Mutating a nanobody against a bacterial PTS EIIB domain

The starting design is a 120-residue nanobody whose CDR1 and CDR3 loops rest against a mostly helical surface of its target, a bacterial PTS EIIB type-2 domain-containing protein. All structures and effects described here are computed, not measured.

Target sequence: MAWEETPKPIFFERNTMSSIEAADVKKICLACEAGAGSSLMVKNSLIKKAKKAGLEVEIVHSPATQIPSDADIVVTHQGLAGVAKQSAPDNAVLIQYIMFMNDPSLNKLIKDLAEGNTITST

Starting nanobody: EVQLVESGGGLVQPGGSLRLSCAASGFTIRLYDMAWFRQAPGKEREFVAESRPNGPPRYGASVVGRFTMSRDDSKNTVYLQMNSLRAEDTAVYYCAARFILDDGGDYEYWGQGTLVTVSS

Residues are numbered sequentially along each chain, not by an antibody scheme. In the binder's CDR1, Leu31 lies against target Ala53, and Tyr32 hydrogen-bonds to target Glu115. In CDR3, Phe99 contacts target Lys111, Glu108 forms a salt bridge with the same lysine, and Ile100 meets target Lys52. Binder Leu101 sits among target Lys49, Asn107 and Ile110, with a backbone hydrogen bond to Asn107. Each mutant is made from the best design so far, called the parent sequence.

The first mutation, Y32T, shortens the binder side chain that reaches target Glu115. This change is predicted to disfavor binding. The mutant has no reliable pose, but threonine is probably too short to offer its hydroxyl to the glutamate.

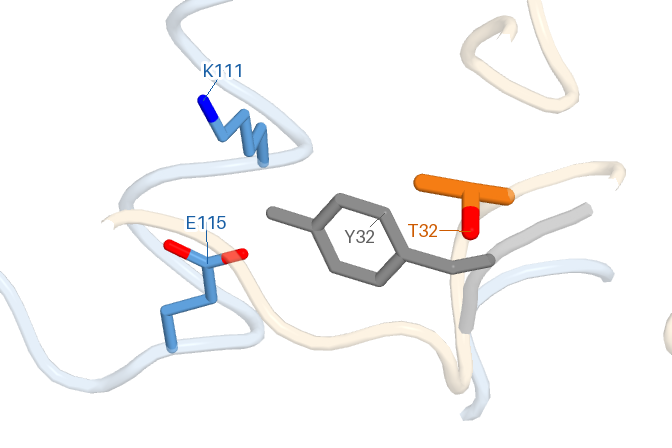
Y32T near target Lys111 and Glu115, with the old side chain gray, the new one orange and target residues blue. Only one of the repeated predictions is pictured each time, with dashes for its possible hydrogen bonds; the description keeps to bonds found in a majority of the models.

F27V alters a residue that grazes target Glu115, while F99Y adds a hydroxyl to the ring against target Lys111. According to the model, the pair decreases binding. The new contacts are uncertain, and either mutation could be responsible.

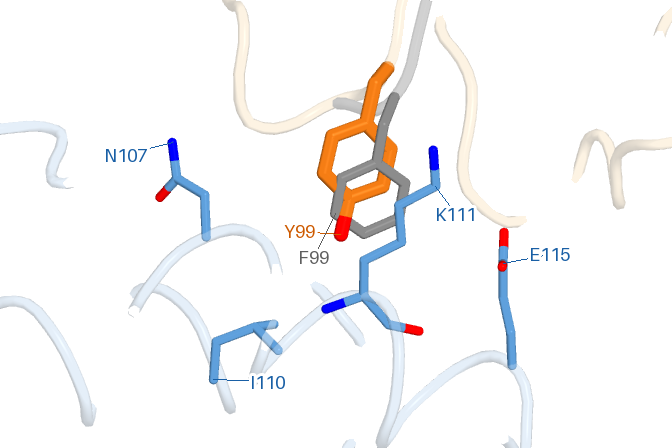
F99Y with target Asn107, Ile110, Lys111 and Glu115.

Y32H offers target Glu115 an imidazole in place of its phenol partner. The predicted effect on binding, judged against the parent sequence, is a reduction. No dependable pose emerges; histidine can donate a hydrogen bond but may lack the reach.

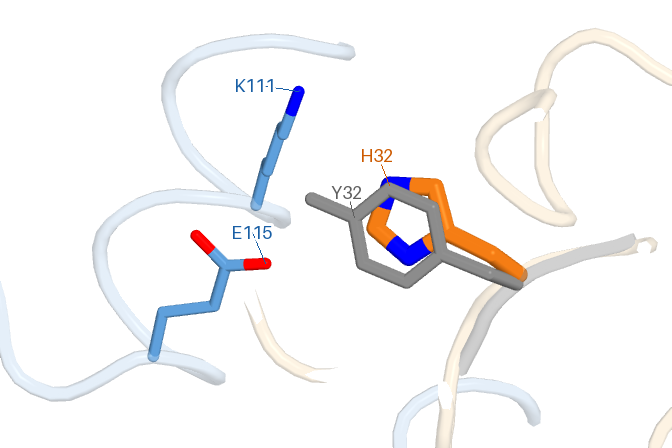
Y32H with target Lys111 and Glu115.

L101E puts a carboxylate where leucine meets target Lys49, Asn107 and Ile110. Introduced into the parent sequence, it produces a computed loss in binding. Its placement is uncertain, but burying a charge near Ile110 may cost more than the nearby lysine repays.

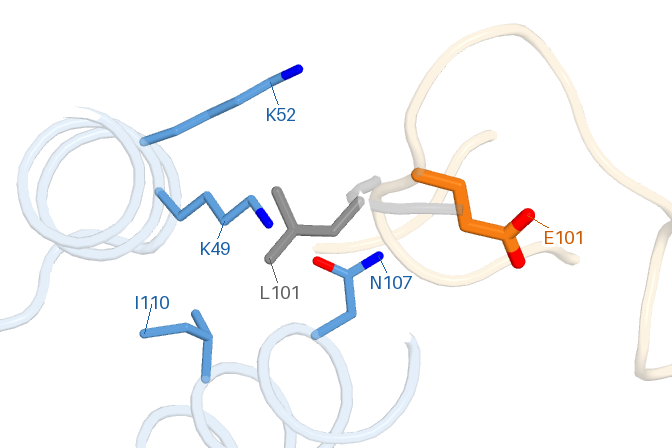
L101E laid onto the parent's pose, with target Lys49, Lys52, Asn107 and Ile110.

Y32F removes only the hydroxyl that bonds to target Glu115. In this model, it appears to leave the nanobody worse at binding. Although the pose is unresolved, so small a change suggests that the hydroxyl itself contributes.

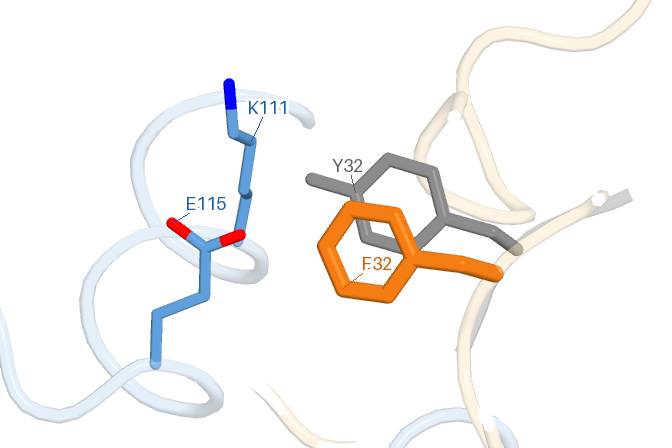
Y32F with target Lys111 and Glu115.

Y32H, opposite target Glu115, is now combined with I100Y, at the contact with target Lys52. The pair leaves predicted affinity about as it is, and the parent sequence stays. His32 only brushes Glu115, while Tyr100 rests on Lys52. Binder Arg30 gains a hydrogen bond to the Lys52 backbone, and Phe99 reaches target Ile110 and Ala114. Since Y32H alone is unfavorable, the ring at position 100 seems to compensate.

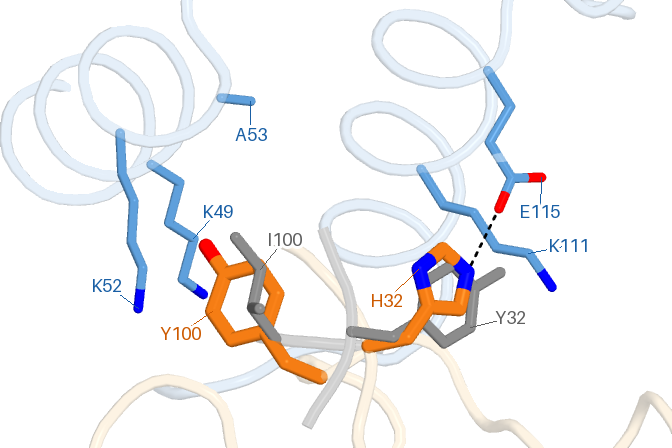
I100Y and Y32H with target Lys49, Lys52, Ala53, Lys111 and Glu115.

Y32T and F99N replace the rings facing target Glu115 and Lys111 with small polar groups. Together they are expected to disfavor binding. The mutant cannot be placed reliably, and because Y32T is unfavorable alone, the share of F99N is unknown.

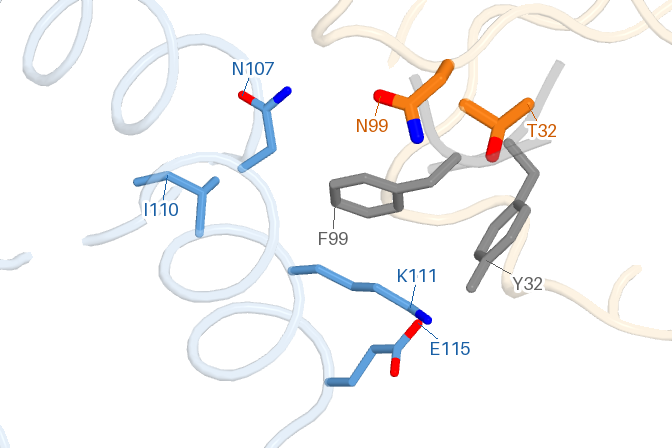
F99N and Y32T with target Asn107, Ile110, Lys111 and Glu115.

L31I reshapes the side chain on target Ala53, and Y109P replaces a ring that skims target Lys111. The model indicates decreased binding. There are no trustworthy contacts to examine; proline may distort CDR3, though its effect is not isolated.

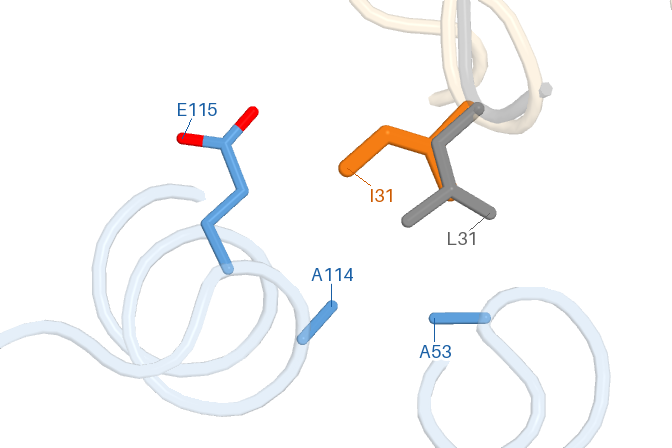
L31I laid onto the parent's pose, with target Ala53, Ala114 and Glu115.

L31G deletes the side chain on target Ala53, while L101Q brings an amide to the site beside target Lys49, Asn107 and Ile110. The computed effect on binding is a reduction. The pose is doubtful, and lost packing, a looser CDR1 or a buried polar group could each contribute.

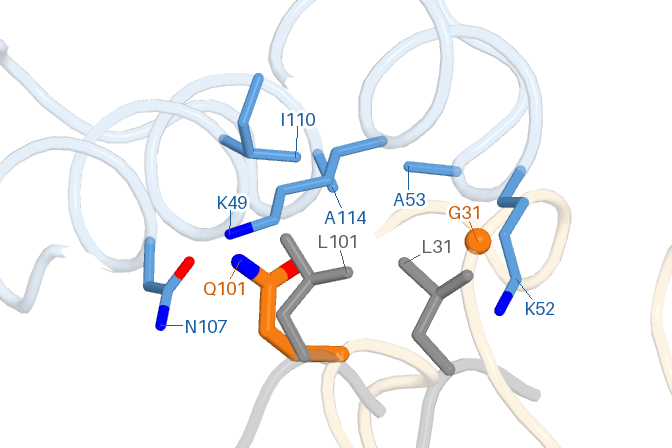
L101Q and L31G with target Lys49, Lys52, Ala53, Asn107, Ile110 and Ala114.

I100F exchanges the branched side chain on target Lys52 for an aromatic one. It produces a predicted gain in binding and joins the parent sequence. Phe100 touches the same lysine, and its flat ring plausibly covers the lysine's hydrocarbon stem better, consistent with the apparent benefit of tyrosine here.

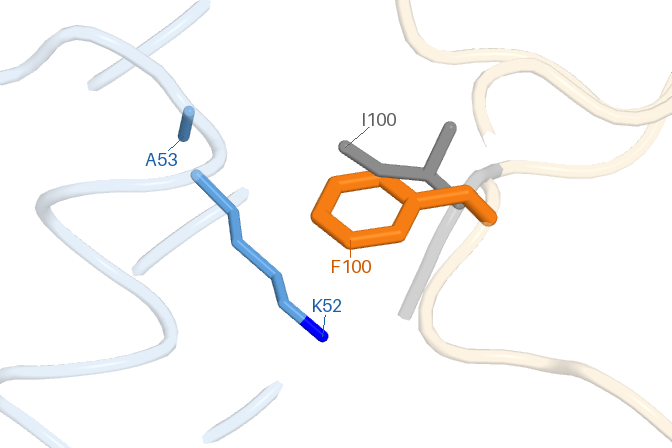
I100F with target Lys52 and Ala53.

L101A trims the leucine among target Lys49, Asn107 and Ile110 to a methyl group. The modelled nanobody appears better at binding, and the mutation is carried forward. Ala101 gives up Ile110 but keeps its other contacts, including the backbone hydrogen bond. Binder Phe99 now reaches Ile110, Phe100 meets Lys49, and Asp102 hydrogen-bonds to Asn107. The smaller residue probably lets its neighbors settle closer.

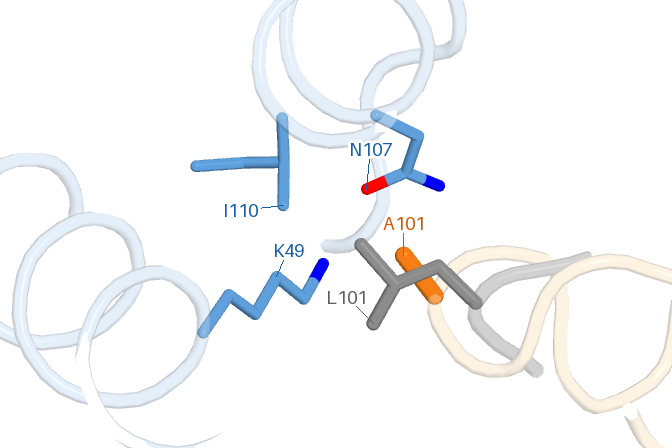
L101A with target Lys49, Asn107 and Ile110.

Y32N replaces the tyrosine that now both bonds to and lies against target Glu115, and F99H alters the ring on target Ile110 and Lys111. The pair greatly weakens predicted affinity. No reliable pose results, but shorter reach at position 32 and greater polarity at 99 may both matter.

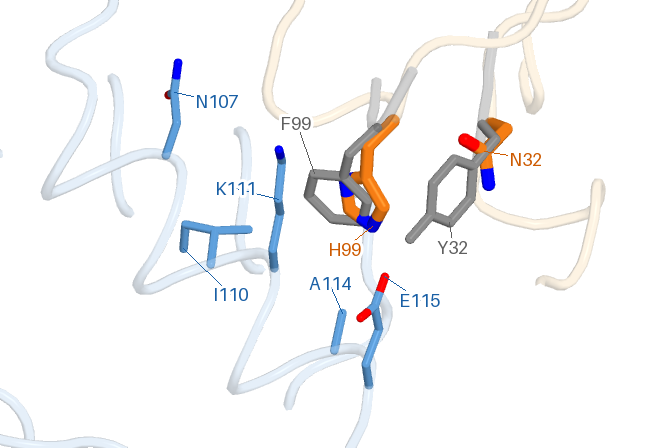
F99H and Y32N with target Asn107, Ile110, Lys111, Ala114 and Glu115.

R58N changes a CDR2 residue with no lasting target contact, and A101L restores leucine beside target Lys49 and Asn107. The combination is predicted to disfavor binding. Leu101 regains target Ile110, but binder Phe99 loses it, and Phe100 loses target Lys49 and Ala53. This supports the idea that leucine holds its neighbors away, although R58N may contribute.

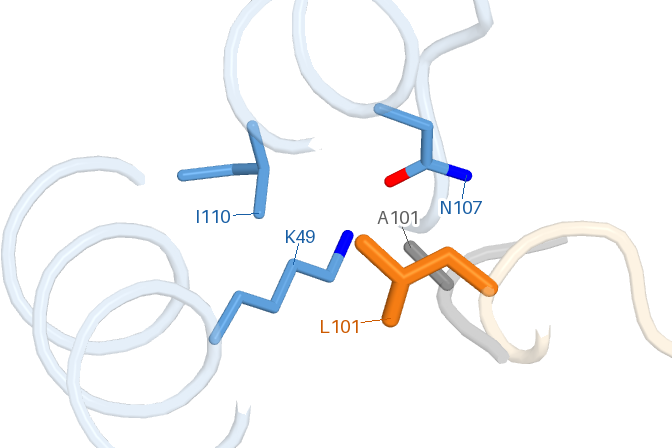
A101L with target Lys49, Asn107 and Ile110.

Y32V removes the partner of target Glu115, and F100P removes the ring spanning target Lys49, Lys52 and Ala53. According to the model, binding decreases sharply. The pose is unresolved, but losing an aromatic contact from each loop is a plausible cause.

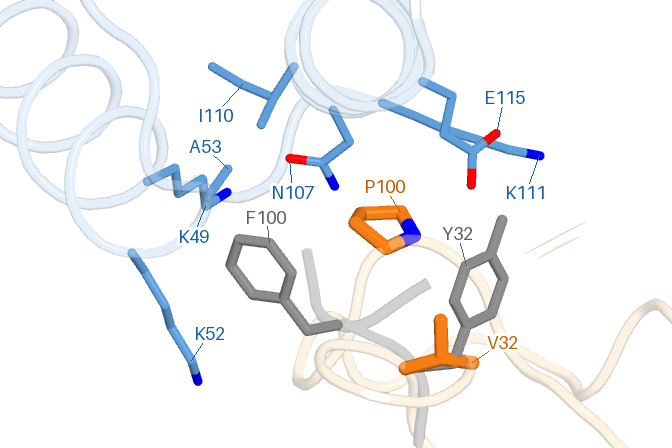
F100P and Y32V laid onto the parent's pose, with target residues including Lys49, Lys52, Ala53 and Glu115.

Y32Q substitutes a flexible amide for the phenol on target Glu115. Judged against the parent sequence, its computed effect on binding is a large reduction. Its contacts cannot be assigned, but hydrogen-bonding ability alone seems insufficient without tyrosine's rigid reach.

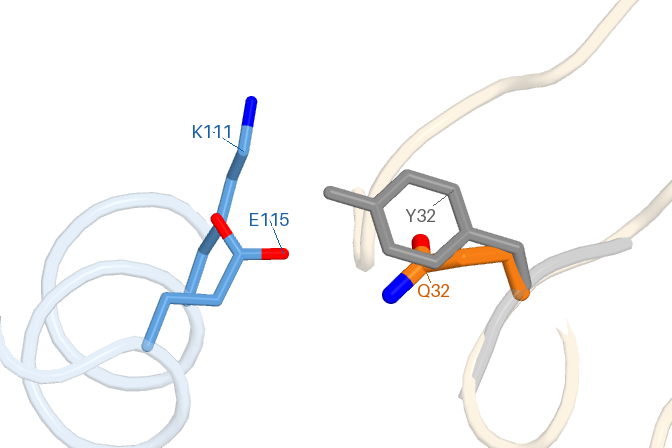
Y32Q laid onto the parent's pose, with target Lys111 and Glu115.

R30K conserves the charge of a residue that grazes target Ala53, while F100Q replaces the ring on target Lys49, Lys52 and Ala53. They produce a large predicted loss in binding. The missing ring is the likelier cause, though the pose is uncertain and the mutations are not separated.

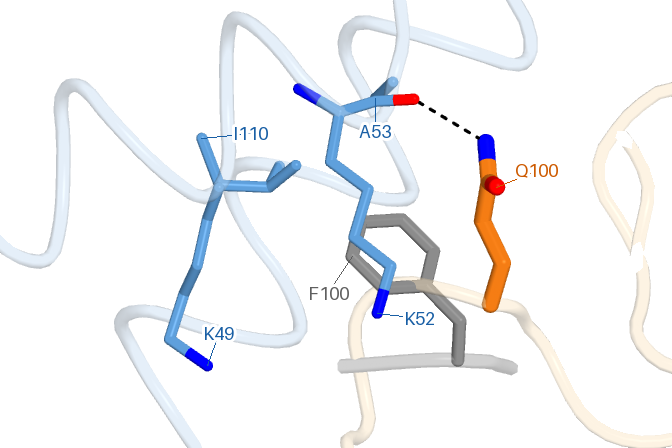
F100Q with target Lys49, Lys52, Ala53 and Ile110.

N54D adds a negative charge where CDR2 brushes target Lys52, and E108Y replaces the salt-bridge partner of target Lys111. In this model, the nanobody appears better at binding, and both mutations are kept. Asp54 and Tyr108 touch their respective lysines only lightly, so these contacts do not explain the gain, and neither mutation can be credited alone.

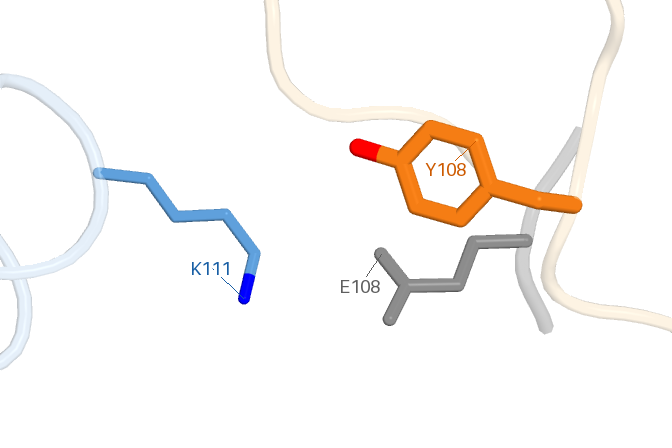
E108Y with target Lys111.

D106P puts proline at a CDR3 position with no persistent target contact. It leaves expected affinity essentially as it is and is not adopted. Pro106 also stays clear of the target, which may explain the tolerance.

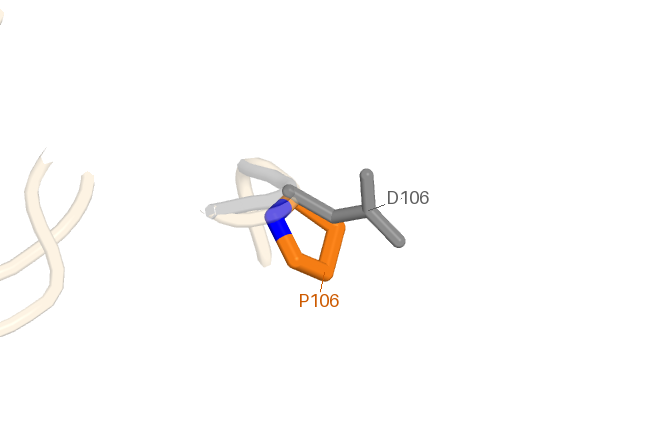
D106P, with no target residue close enough to be drawn.

The best design carries N54D, I100F, L101A and E108Y. It is predicted to bind far better than the starting design, with moderate confidence in the modelled interface.

Final nanobody: EVQLVESGGGLVQPGGSLRLSCAASGFTIRLYDMAWFRQAPGKEREFVAESRPDGPPRYGASVVGRFTMSRDDSKNTVYLQMNSLRAEDTAVYYCAARFFADDGGDYYYWGQGTLVTVSS

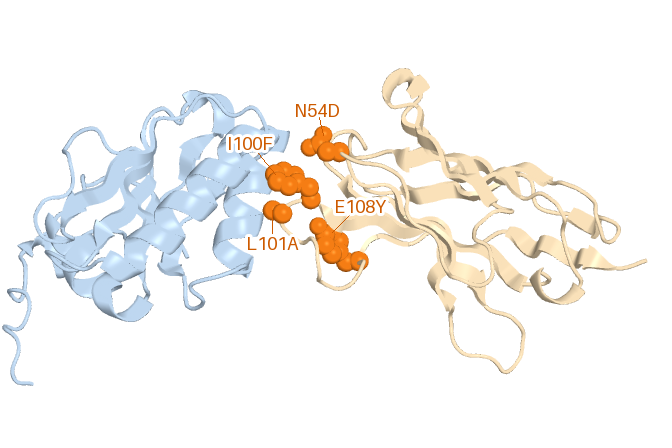
The final complex, with the target pale blue, the binder pale orange and side chains that differ from the start as orange spheres.

Against this target, the predictions favor two aromatic residues followed by a small one in CDR3. Binder Phe99 covers target Ile110, Lys111 and Ala114, and Phe100 covers target Lys49, Lys52 and Ala53. Ala101 appears to make room for both, while its backbone and Asp102 hydrogen-bond to target Asn107. In CDR1, Leu31 rests on target Ala53, and tyrosine is the favored residue at position 32 for reaching target Glu115. Binder Tyr109 hydrogen-bonds to target Lys111, whose original salt bridge appears dispensable.

The predictions argue against replacing Tyr32 without compensation and against bulk or negative charge at position 101. Less directly, since the evidence comes from double mutants, they also disfavor polar replacements for Phe99 and proline or glutamine at position 100. Rich as this surface is in lysine, it appears to prefer rings laid along those side chains, supported by well-placed hydrogen bonds.